Q: The target is a UBC core domain-containing protein from Percolomonas cosmopolitus.

Target sequence: MSASIAEKRLLAERKKWRRDHPYGFYARPNKSNIFEWNVGIPGKDGTIWEGAEFPLLVKFPKEYPAKPPHVRFISQIRHPNIFDSGDICLDILKDKWSPSLSVAQVLLGIQSLLDNPNVYDPTDYQLAQMYQKNREEYNKIVKVYVQKNLRE

Starting binder sequence: EEEEEEEEEEGSKSMERIGREQLDELLEDSDDGIPLSDFSEEEIEALIEVYLELLADDSVSEEEAERRILEKVRAFLERKRRQ

The two are predicted to dock like this:
């Protein structure tokens, strides 16, 4: 009996993560299901997201790494490219996915998205417009959600 | 809800297979060359549970995880010798 291609890749990703991963991030496979990982993404230092730690759920498809993982914020967040459900609109999770992308690279991409929203194809149009035209009010809104997600 | 429960059960069966495979490889590669067949299914299940808990633990290095697993193996072997 042998592990599937996806299972072998996920075990390799786990070993890679333990050897070296971005500071402040965590990634923990569910002990009952290697295809589900509980991950944490910190808000980047020097940005308005600083101080936050966001929990996310990563679900890998059986076709992984040929198909991208599904990644969703579990806690409350508001962002121009994140749905109310927590689902993320990001190109590397869709049409720019590459099987060569590591778990760490995906999570770093999501962290980068936080402070670099795509305001030209948003899921939250009002917030995207606010980012462009009233940055002070945008920052006040973001700080509410940073406060809800302060690192413990 | 029924579909989520079936996926969870299927995932648990997959993890048992993965754990058994990984334990077998670990024991085969150990200095003692201990075969997994030396252990009862109950003991193997206990070793798998230790492996899965360590797999989910983000604070443990690969070397430390291996050391803890092999420590549990040694404890089972000592218990068997007294029986």
């Amino acid at each position: 009996m042998s592990a599937s291609i996806a299972e072998k890749r996920l075990l390799a990703e786990r070993k890679k993560w333990r050897r070296d991963h971005p500071y402040g991030f965590y990634a923990r496979p569910n002990k009952s299901n290697i295809f589900e990982w509980n991950v944490g993404i910190p808000g980047k230092d020097g940005t308005i997201w600083e101080g936050a730690e966001f929990p996310l759920l990563v679900k890998f498809p059986k076709e992984y790494p040929a198909k991208p993982p599904h990644v969703r914020f579990i806690s409350q967040i508001r962002h121009p490219n994140i749905f109310d459900s927590g689902d993320i609109c990001l190109d590397i999770l869709k049409d720019k996915w590459s099987p060569s992308l590591s778990v760490a690279q995906v999570l770093l991409g999501i962290q980068s998205l936080l402070d670099n929203p795509n305001v030209y194809d948003p899921t939250d149009y009002q917030l995207a417009q606010m980012y462009q035209k009233n940055r002070e009010e945008y920052n006040k809104i973001v700080k509410v959600y940073v406060q809800k997600n302060l690192r413990e | 809800e029924e579909e989520e429960e079936e996926e969870e059960e299927e995932g648990s069966k997959s993890m048992e297979r993965i754990g058994r495979e990984q334990l077998d490889e670990l024991l085969e590669d150990s200095d003692d060359g201990i075969p997994l067949s030396d252990f009862s299914e109950e003991e193997i299940e206990a070793l798998i549970e230790v492996y899965l808990e360590l797999l989910a633990d983000d604070s443990v290095s690969e070397e430390e995880a291996e050391r803890r697993i092999l420590e549990k193996v040694r404890a089972f072997l000592e218990r068997k010798r007294r029986q």

A: Every structure and outcome here is a computed prediction, untested by experiment.

Q: Evaluate the effect on affinity of alanine in place of the binder's Glu62.

A: Predicted affinity decreases, so the starting design remains the running best. Glu62, in helix 3, lies against target Lys15 and Arg18 and forms a salt bridge with the arginine. Alanine offers neither reach nor polarity, which may be why the mutant has no reliable placement on the target.

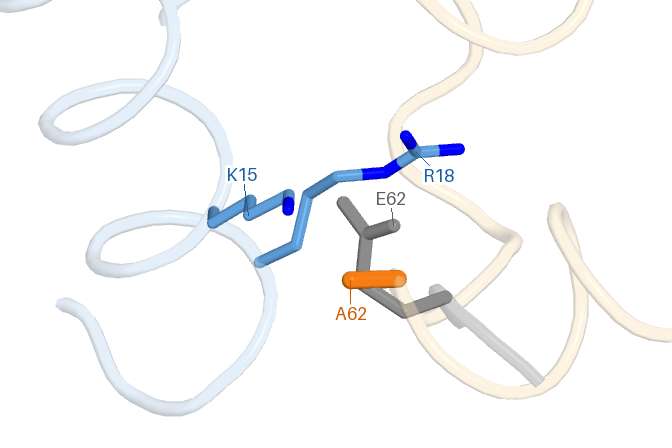
Alanine (orange) in place of Glu62 (gray), with target Lys15 and Arg18 (blue). These views use one predicted model apiece and draw its polar contacts as dashes; the text follows the consensus of the predictions, so the two can differ.

Q: Tell me what phenylalanine in place of Glu21, together with glutamate in place of Asp58, does to affinity.

A: They lower predicted affinity sharply, and the model cannot settle on a complex. Glu21, in helix 1, hydrogen-bonds to the backbone of target Ser2 and Ala3, which phenylalanine's ring cannot do. Asp58, in a loop, pairs with target Arg14 and hydrogen-bonds to Trp17; glutamate keeps the charge but holds it farther out. Either change could be responsible.

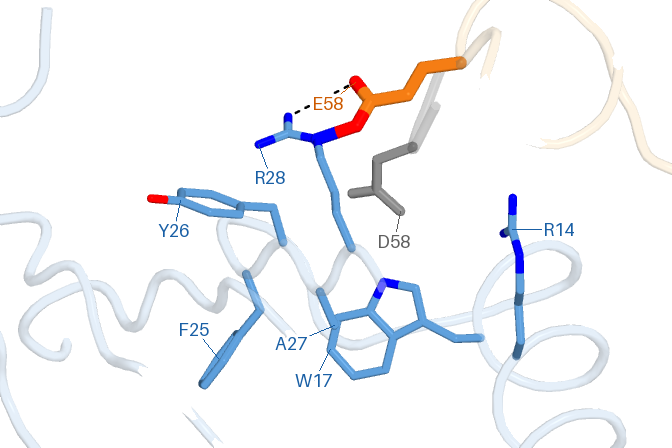
Glutamate in place of Asp58, with target Arg14, Trp17, Tyr26 and Arg28.

Q: What happens with serine in place of Glu49 and alanine in place of Ser61?

A: Binding is predicted to deteriorate. Glu49, in helix 2, forms a salt bridge with target Lys31, whereas serine makes no lasting contact. Loop position 61 only grazes target Arg18 either way. The lost bridge is the likelier cause, though the changes are not separated.

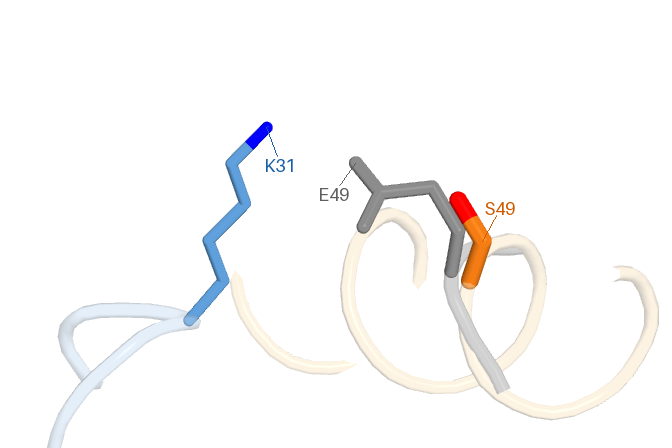
Serine in place of Glu49, with target Lys31.

Q: Does aspartate in place of Ser14 make binding tighter or looser?

A: Tighter, by prediction, and this mutant becomes the running best. Ser14, in helix 1, hardly meets target Glu7. Aspartate puts a negative charge near that glutamate, which would normally repel, so these contacts do not explain the gain.

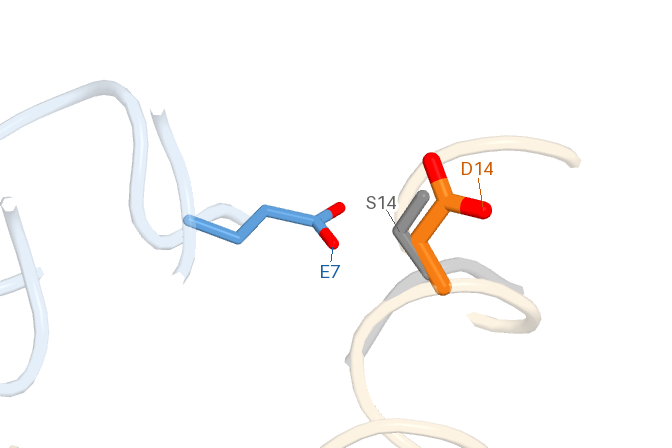
Aspartate in place of Ser14, with target Glu7.

Q: Report the expected outcome of glutamine in place of Arg17.

A: Binding is likely much impaired, with no dependable pose. Arg17, in helix 1, rests on target Met1 and forms a salt bridge with Glu7. Glutamine is shorter and neutral, so the result suggests that this acidic spot needs a long, positive partner.

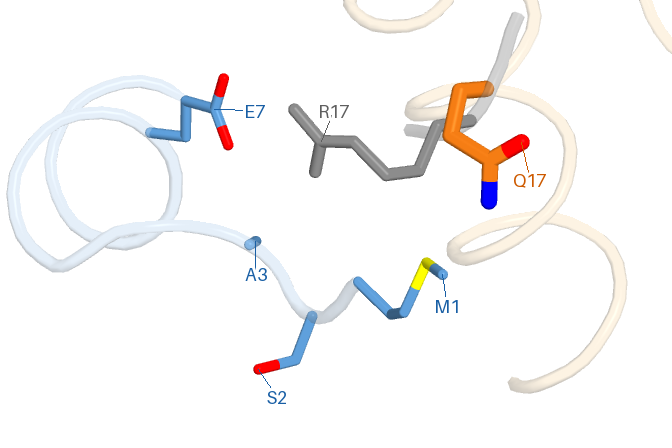
Glutamine in place of Arg17, overlaid on the earlier pose, with target Met1 and Glu7.

Q: Evaluate alanine in place of Glu21 combined with phenylalanine in place of Leu52.

A: Predicted affinity increases, and both changes join the running best. Alanine gives up Glu21's contacts with target Ser2 and Ala3. In helix 2, Leu52 only brushes target Lys31, while phenylalanine packs against both Lys31 and Ile34.

Elsewhere, binder Asp58 gains a salt bridge with target Arg28 and loses its bond to Trp17. Binder Ile18 sits against target Ile34 but leaves Leu11, and binder Met15 leaves target Lys31. The ring's extra nonpolar contact is a plausible benefit, but neither change can be credited alone.

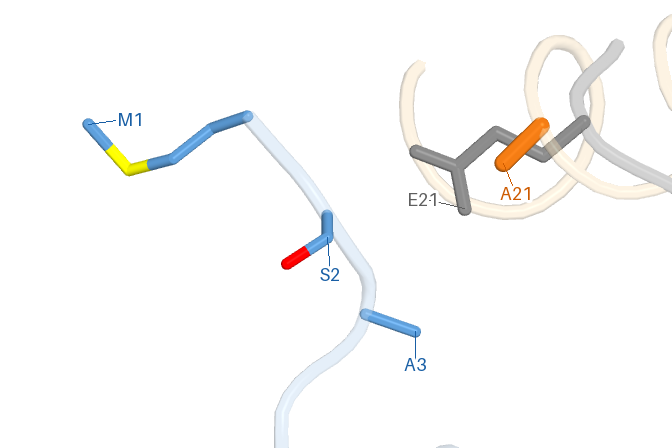
Alanine in place of Glu21, with target Met1, Ser2 and Ala3.

Q: What do glutamine in place of Ile18 and leucine in place of Glu62 do to affinity?

A: They lower it greatly in the prediction, leaving the binder's placement uncertain. Ile18, in helix 1, packs against target Glu7 and Ile34, and glutamine brings a polar group to that partly oily patch. Leucine cannot keep Glu62's salt bridge with target Arg18. Both could contribute.

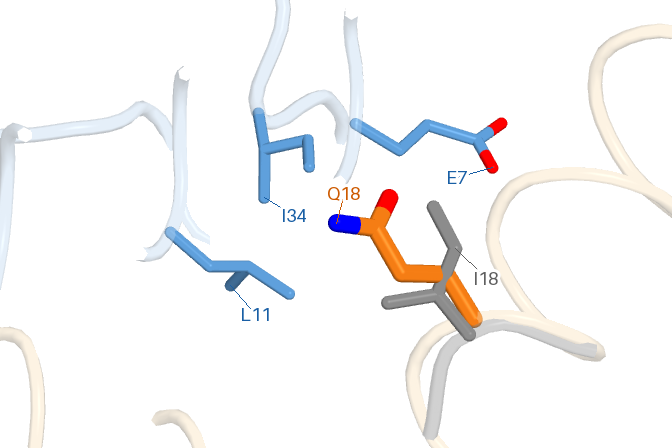
Glutamine in place of Ile18, overlaid on the earlier pose, with target Glu7, Leu11 and Ile34.

Q: What happens when the binder carries methionine in place of Glu62?

A: Predicted binding deteriorates badly. Methionine lies along target Lys15 and Arg18, but the salt bridge to Arg18 is gone. Nonpolar contact alone seems a poor substitute for a polar interaction here.

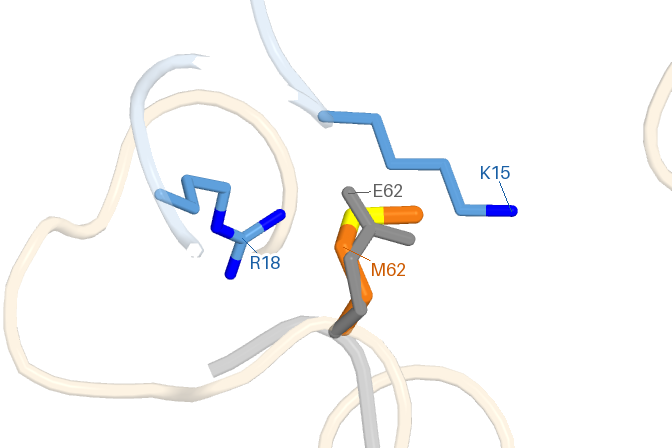
Methionine in place of Glu62, with target Lys15 and Arg18.

Q: With asparagine in place of Glu62, is binding tighter or looser?

A: It is predicted to be tighter, and asparagine is carried forward. It too gives up the salt bridge, but it packs against target Lys15 and Arg18 and hydrogen-bonds to the Lys15 backbone. Binder Leu55 also gains contact with target Pro29, and the backbone of binder Asp57 bonds to Arg18. A well-placed hydrogen bond, which alanine and methionine do not supply, apparently more than replaces the charge.

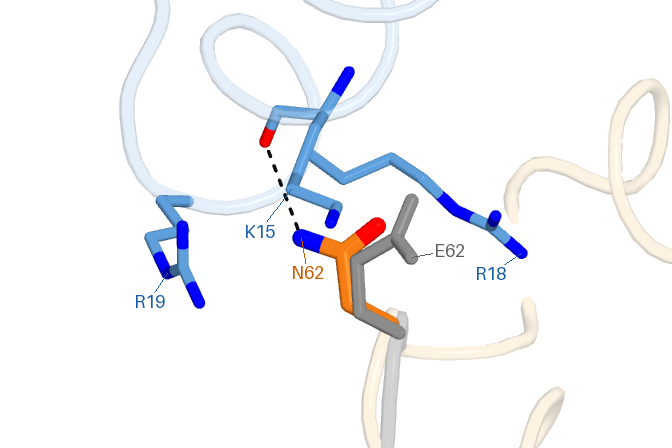
Asparagine in place of Glu62, with target Lys15, Arg18 and Arg19.

Q: Report the expected outcome of aspartate in place of Leu54 with glutamine in place of Asp58.

A: Binding is likely far weaker. Position 54, in helix 2, keeps its backbone hydrogen bond to target Arg18. Glutamine trades Asp58's salt bridges with target Arg14 and Arg28 for hydrogen bonds to Trp17, His21 and the backbone of Phe25 and Ala27. The contacts just gained by Leu55 and Asp57 also disappear. Neutral bonds may not make up for the charge pairs, though aspartate at 54 could also do harm.

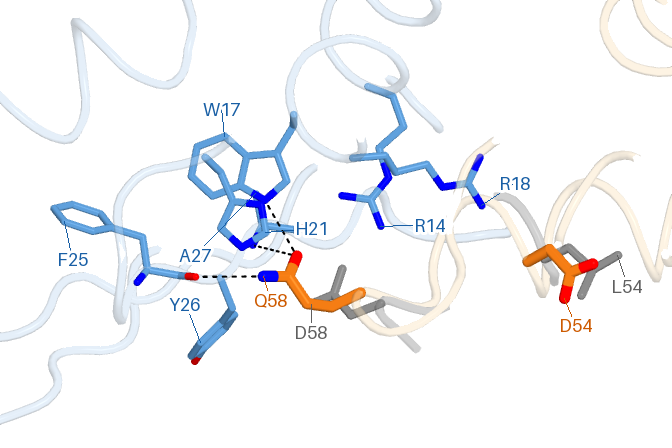
Glutamine in place of Asp58 and aspartate in place of Leu54, with target Arg14, Trp17, Arg18 and His21.

Q: Evaluate aspartate in place of Glu16.

A: There is no discernible effect on predicted affinity, so Glu16 stays. Neither side chain at this helix 1 position keeps a contact with the target, and the charge is the same.

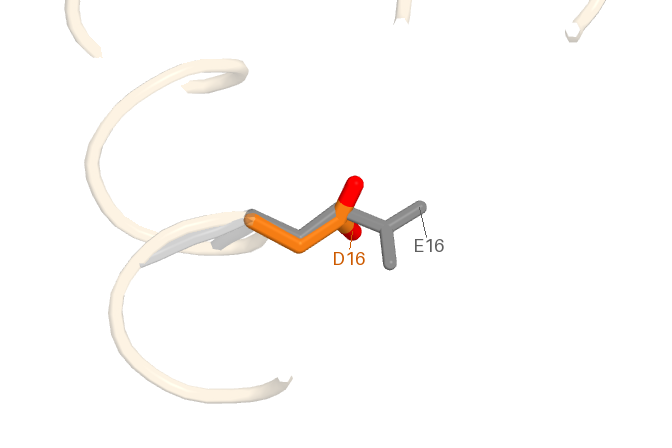
Aspartate in place of Glu16, with no target residue near enough to show.

Q: Tell me what histidine in place of Ala65 does.

A: It leaves predicted affinity about the same and is not kept. Ala65, in helix 3, scarcely reaches target Arg18, while histidine packs against it and forms a hydrogen bond. However, binder Leu55 loses target Pro29, and binder Asp57 loses its backbone bond to Arg18. The gains and losses may cancel.

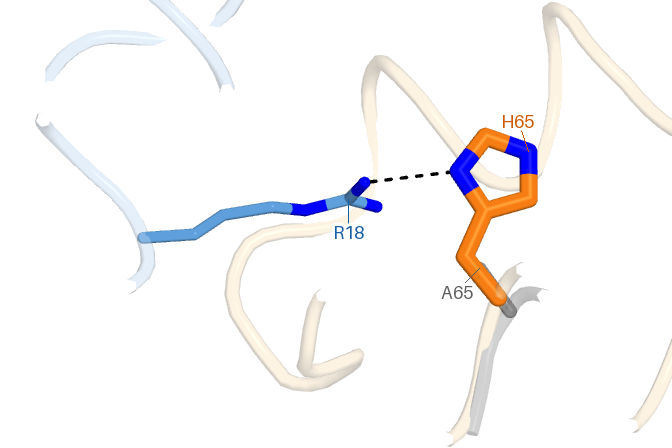
Histidine in place of Ala65, with target Arg18.

Q: What happens with aspartate in place of Glu3?

A: Binding probably stays level in the model, and Glu3 remains. This position, early in helix 1, has no steady hold on the target with either acid.

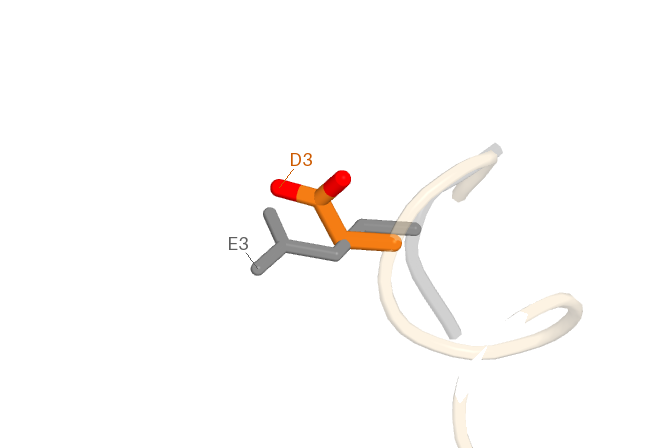
Aspartate in place of Glu3, with no target residue within drawing range.

Q: Does alanine in place of Glu53 tighten or loosen binding?

A: Neither; the mutant is predicted to bind about as well, and the running best stands. Glu53, in helix 2, forms a salt bridge with target Lys31 in the starting design, but by now only skims it, as does alanine. There seems to be little left to lose.

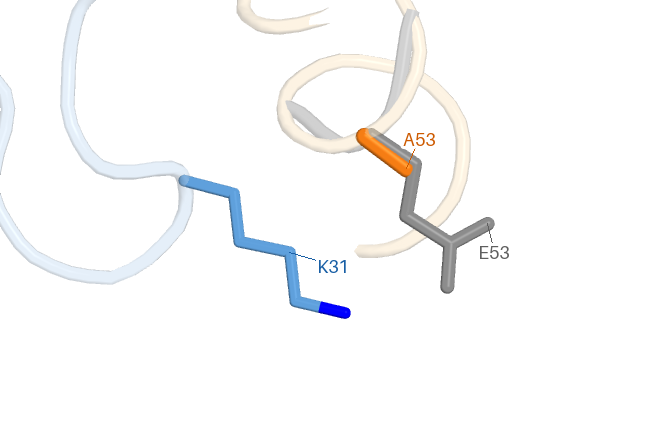
Alanine in place of Glu53, with target Lys31.

Q: Report the expected outcome of isoleucine in place of Phe52.

A: Binding is likely severely impaired. Isoleucine still meets target Lys31 but no longer reaches Ile34. Binder Leu55 also loses target Pro29, although binder Ile18 regains target Leu11. This change isolates position 52 and suggests that being hydrophobic is not enough: the ring's size and shape seem to matter.

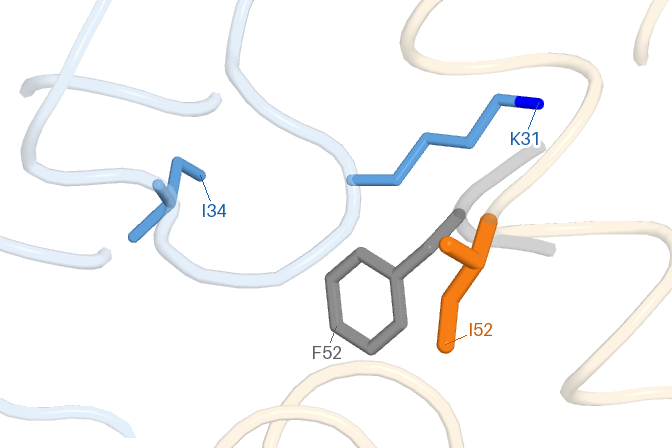
Isoleucine in place of Phe52, with target Lys31 and Ile34.

Q: Evaluate lysine in place of Ile18 together with tyrosine in place of Val60.

A: Predicted affinity drops steeply, and no trustworthy complex emerges. Lysine might pair with target Glu7, but it puts a charge where Ile18 packs against target Ile34. Val60, in the loop, hydrogen-bonds to target Arg18 through its backbone, and a bulky tyrosine could disturb that geometry. The blame cannot be divided.

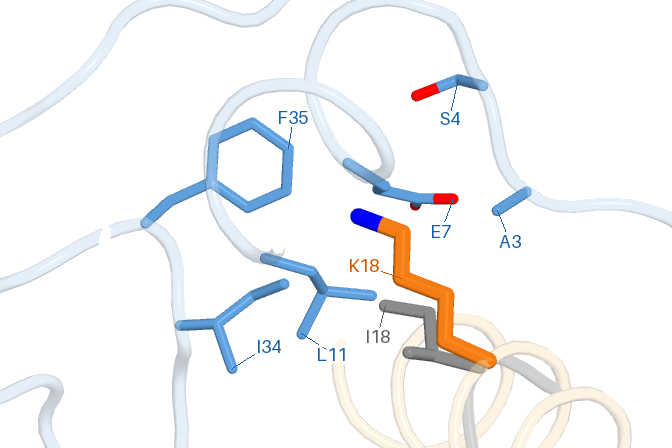
Lysine in place of Ile18, overlaid on the earlier pose, with target Glu7, Leu11 and Ile34.

Q: What does aspartate in place of Asn62 do to affinity?

A: It lowers predicted affinity. Aspartate restores a salt bridge with target Arg18 but loses asparagine's packing and its bond to the target Lys15 backbone. Binder Leu55 loses target Pro29, and binder Asp57 loses its backbone bond to target Arg14. The two side chains are nearly the same shape, so the amide's ability to donate a hydrogen bond is probably what counts.

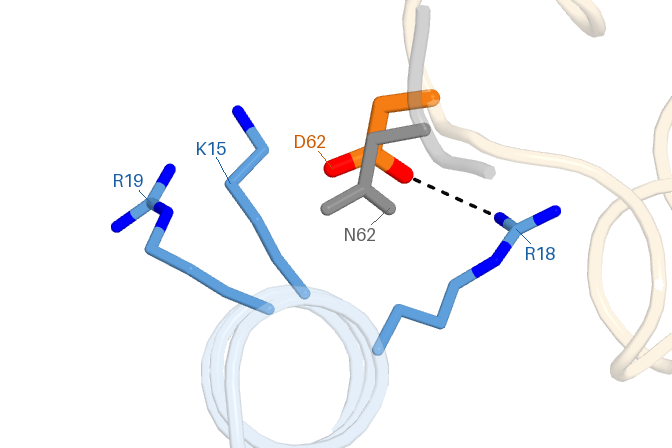
Aspartate in place of Asn62, with target Lys15, Arg18 and Arg19.

Q: What happens when the binder carries alanine in place of Gln22?

A: Predicted binding stays about level, and Gln22 is retained. It packs against target Leu11 from helix 1, whereas alanine hardly reaches it, and binder Arg17 also slips off target Met1. Both contacts appear dispensable.

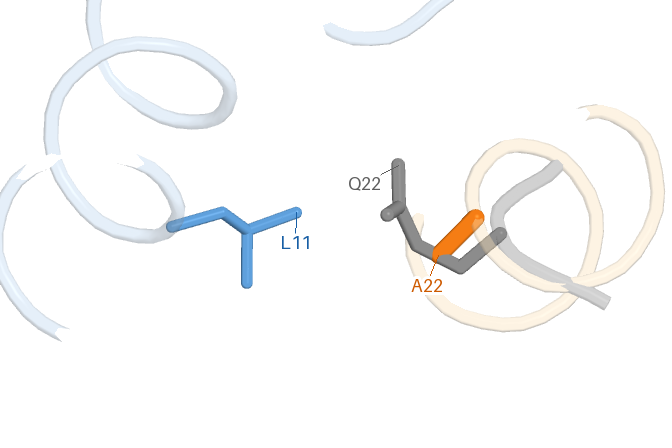
Alanine in place of Gln22, with target Leu11.

Q: With lysine in place of Leu55 and threonine in place of Ala56, is binding tighter or looser?

A: Much looser, by prediction, with no convincing pose. Leu55, in helix 2, nestles against target Leu11, Arg14 and Pro29, and its backbone bonds to Arg14. Lysine would bring a positive charge to that nonpolar patch, next to an arginine. Threonine may also crowd target Lys31, which Ala56 lies against. Either could account for the loss.

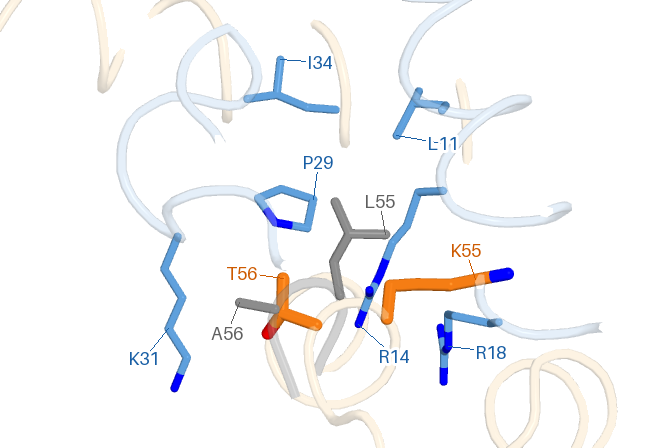
Lysine in place of Leu55 and threonine in place of Ala56, with target Leu11, Arg14, Pro29 and Lys31.

Q: Which design is best overall?

A: The one that carries Asp14, Ala21, Phe52 and Asn62. It is predicted to bind far better than the starting design, with a confidently modelled interface. In this complex, binder Asp14 forms a salt bridge with target Lys62, a possible reason for its benefit despite the nearby Glu7. Binder Glu63 also pairs with target Arg19.

Final sequence: EEEEEEEEEEGSKDMERIGRAQLDELLEDSDDGIPLSDFSEEEIEALIEVYFELLADDSVSNEEAERRILEKVRAFLERKRRQ

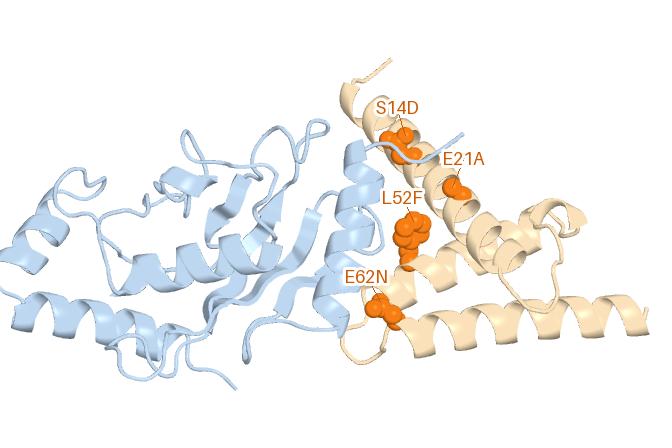
The final complex, with the target pale blue, the binder pale orange and the changed side chains as orange spheres.

Q: What does this target want from a binder?

A: The predictions favor nonpolar packing around target Leu11, Pro29, Lys31 and Ile34, supplied by binder Met15, Ile18, Phe52, Leu55 and Ala56. The clearest preference is for the aromatic ring at 52 over isoleucine. Polar or charged replacements at 18, 55 and 56 fare badly, though they appear only in double mutants.

They also favor specific polar partners: arginine at binder position 17 for target Glu7, aspartate at 14 near target Lys62, and asparagine at 62 for the target Lys15 backbone. Aspartate at 58, pairing with target Arg14 and Arg28, looks worth keeping, though it is never changed alone. So does the shape of the binder from 54 to 60, whose backbone hydrogen-bonds to those of the target's side chains belonging to Arg14 and Arg18.

The predictions argue against neutralizing Arg17, trading Phe52 for a smaller branched side chain, or putting a nonpolar residue at 62, where even an acid trails asparagine. Binder positions 3, 16, 22, 53 and 65 tolerate the changes tried, with no predicted gain.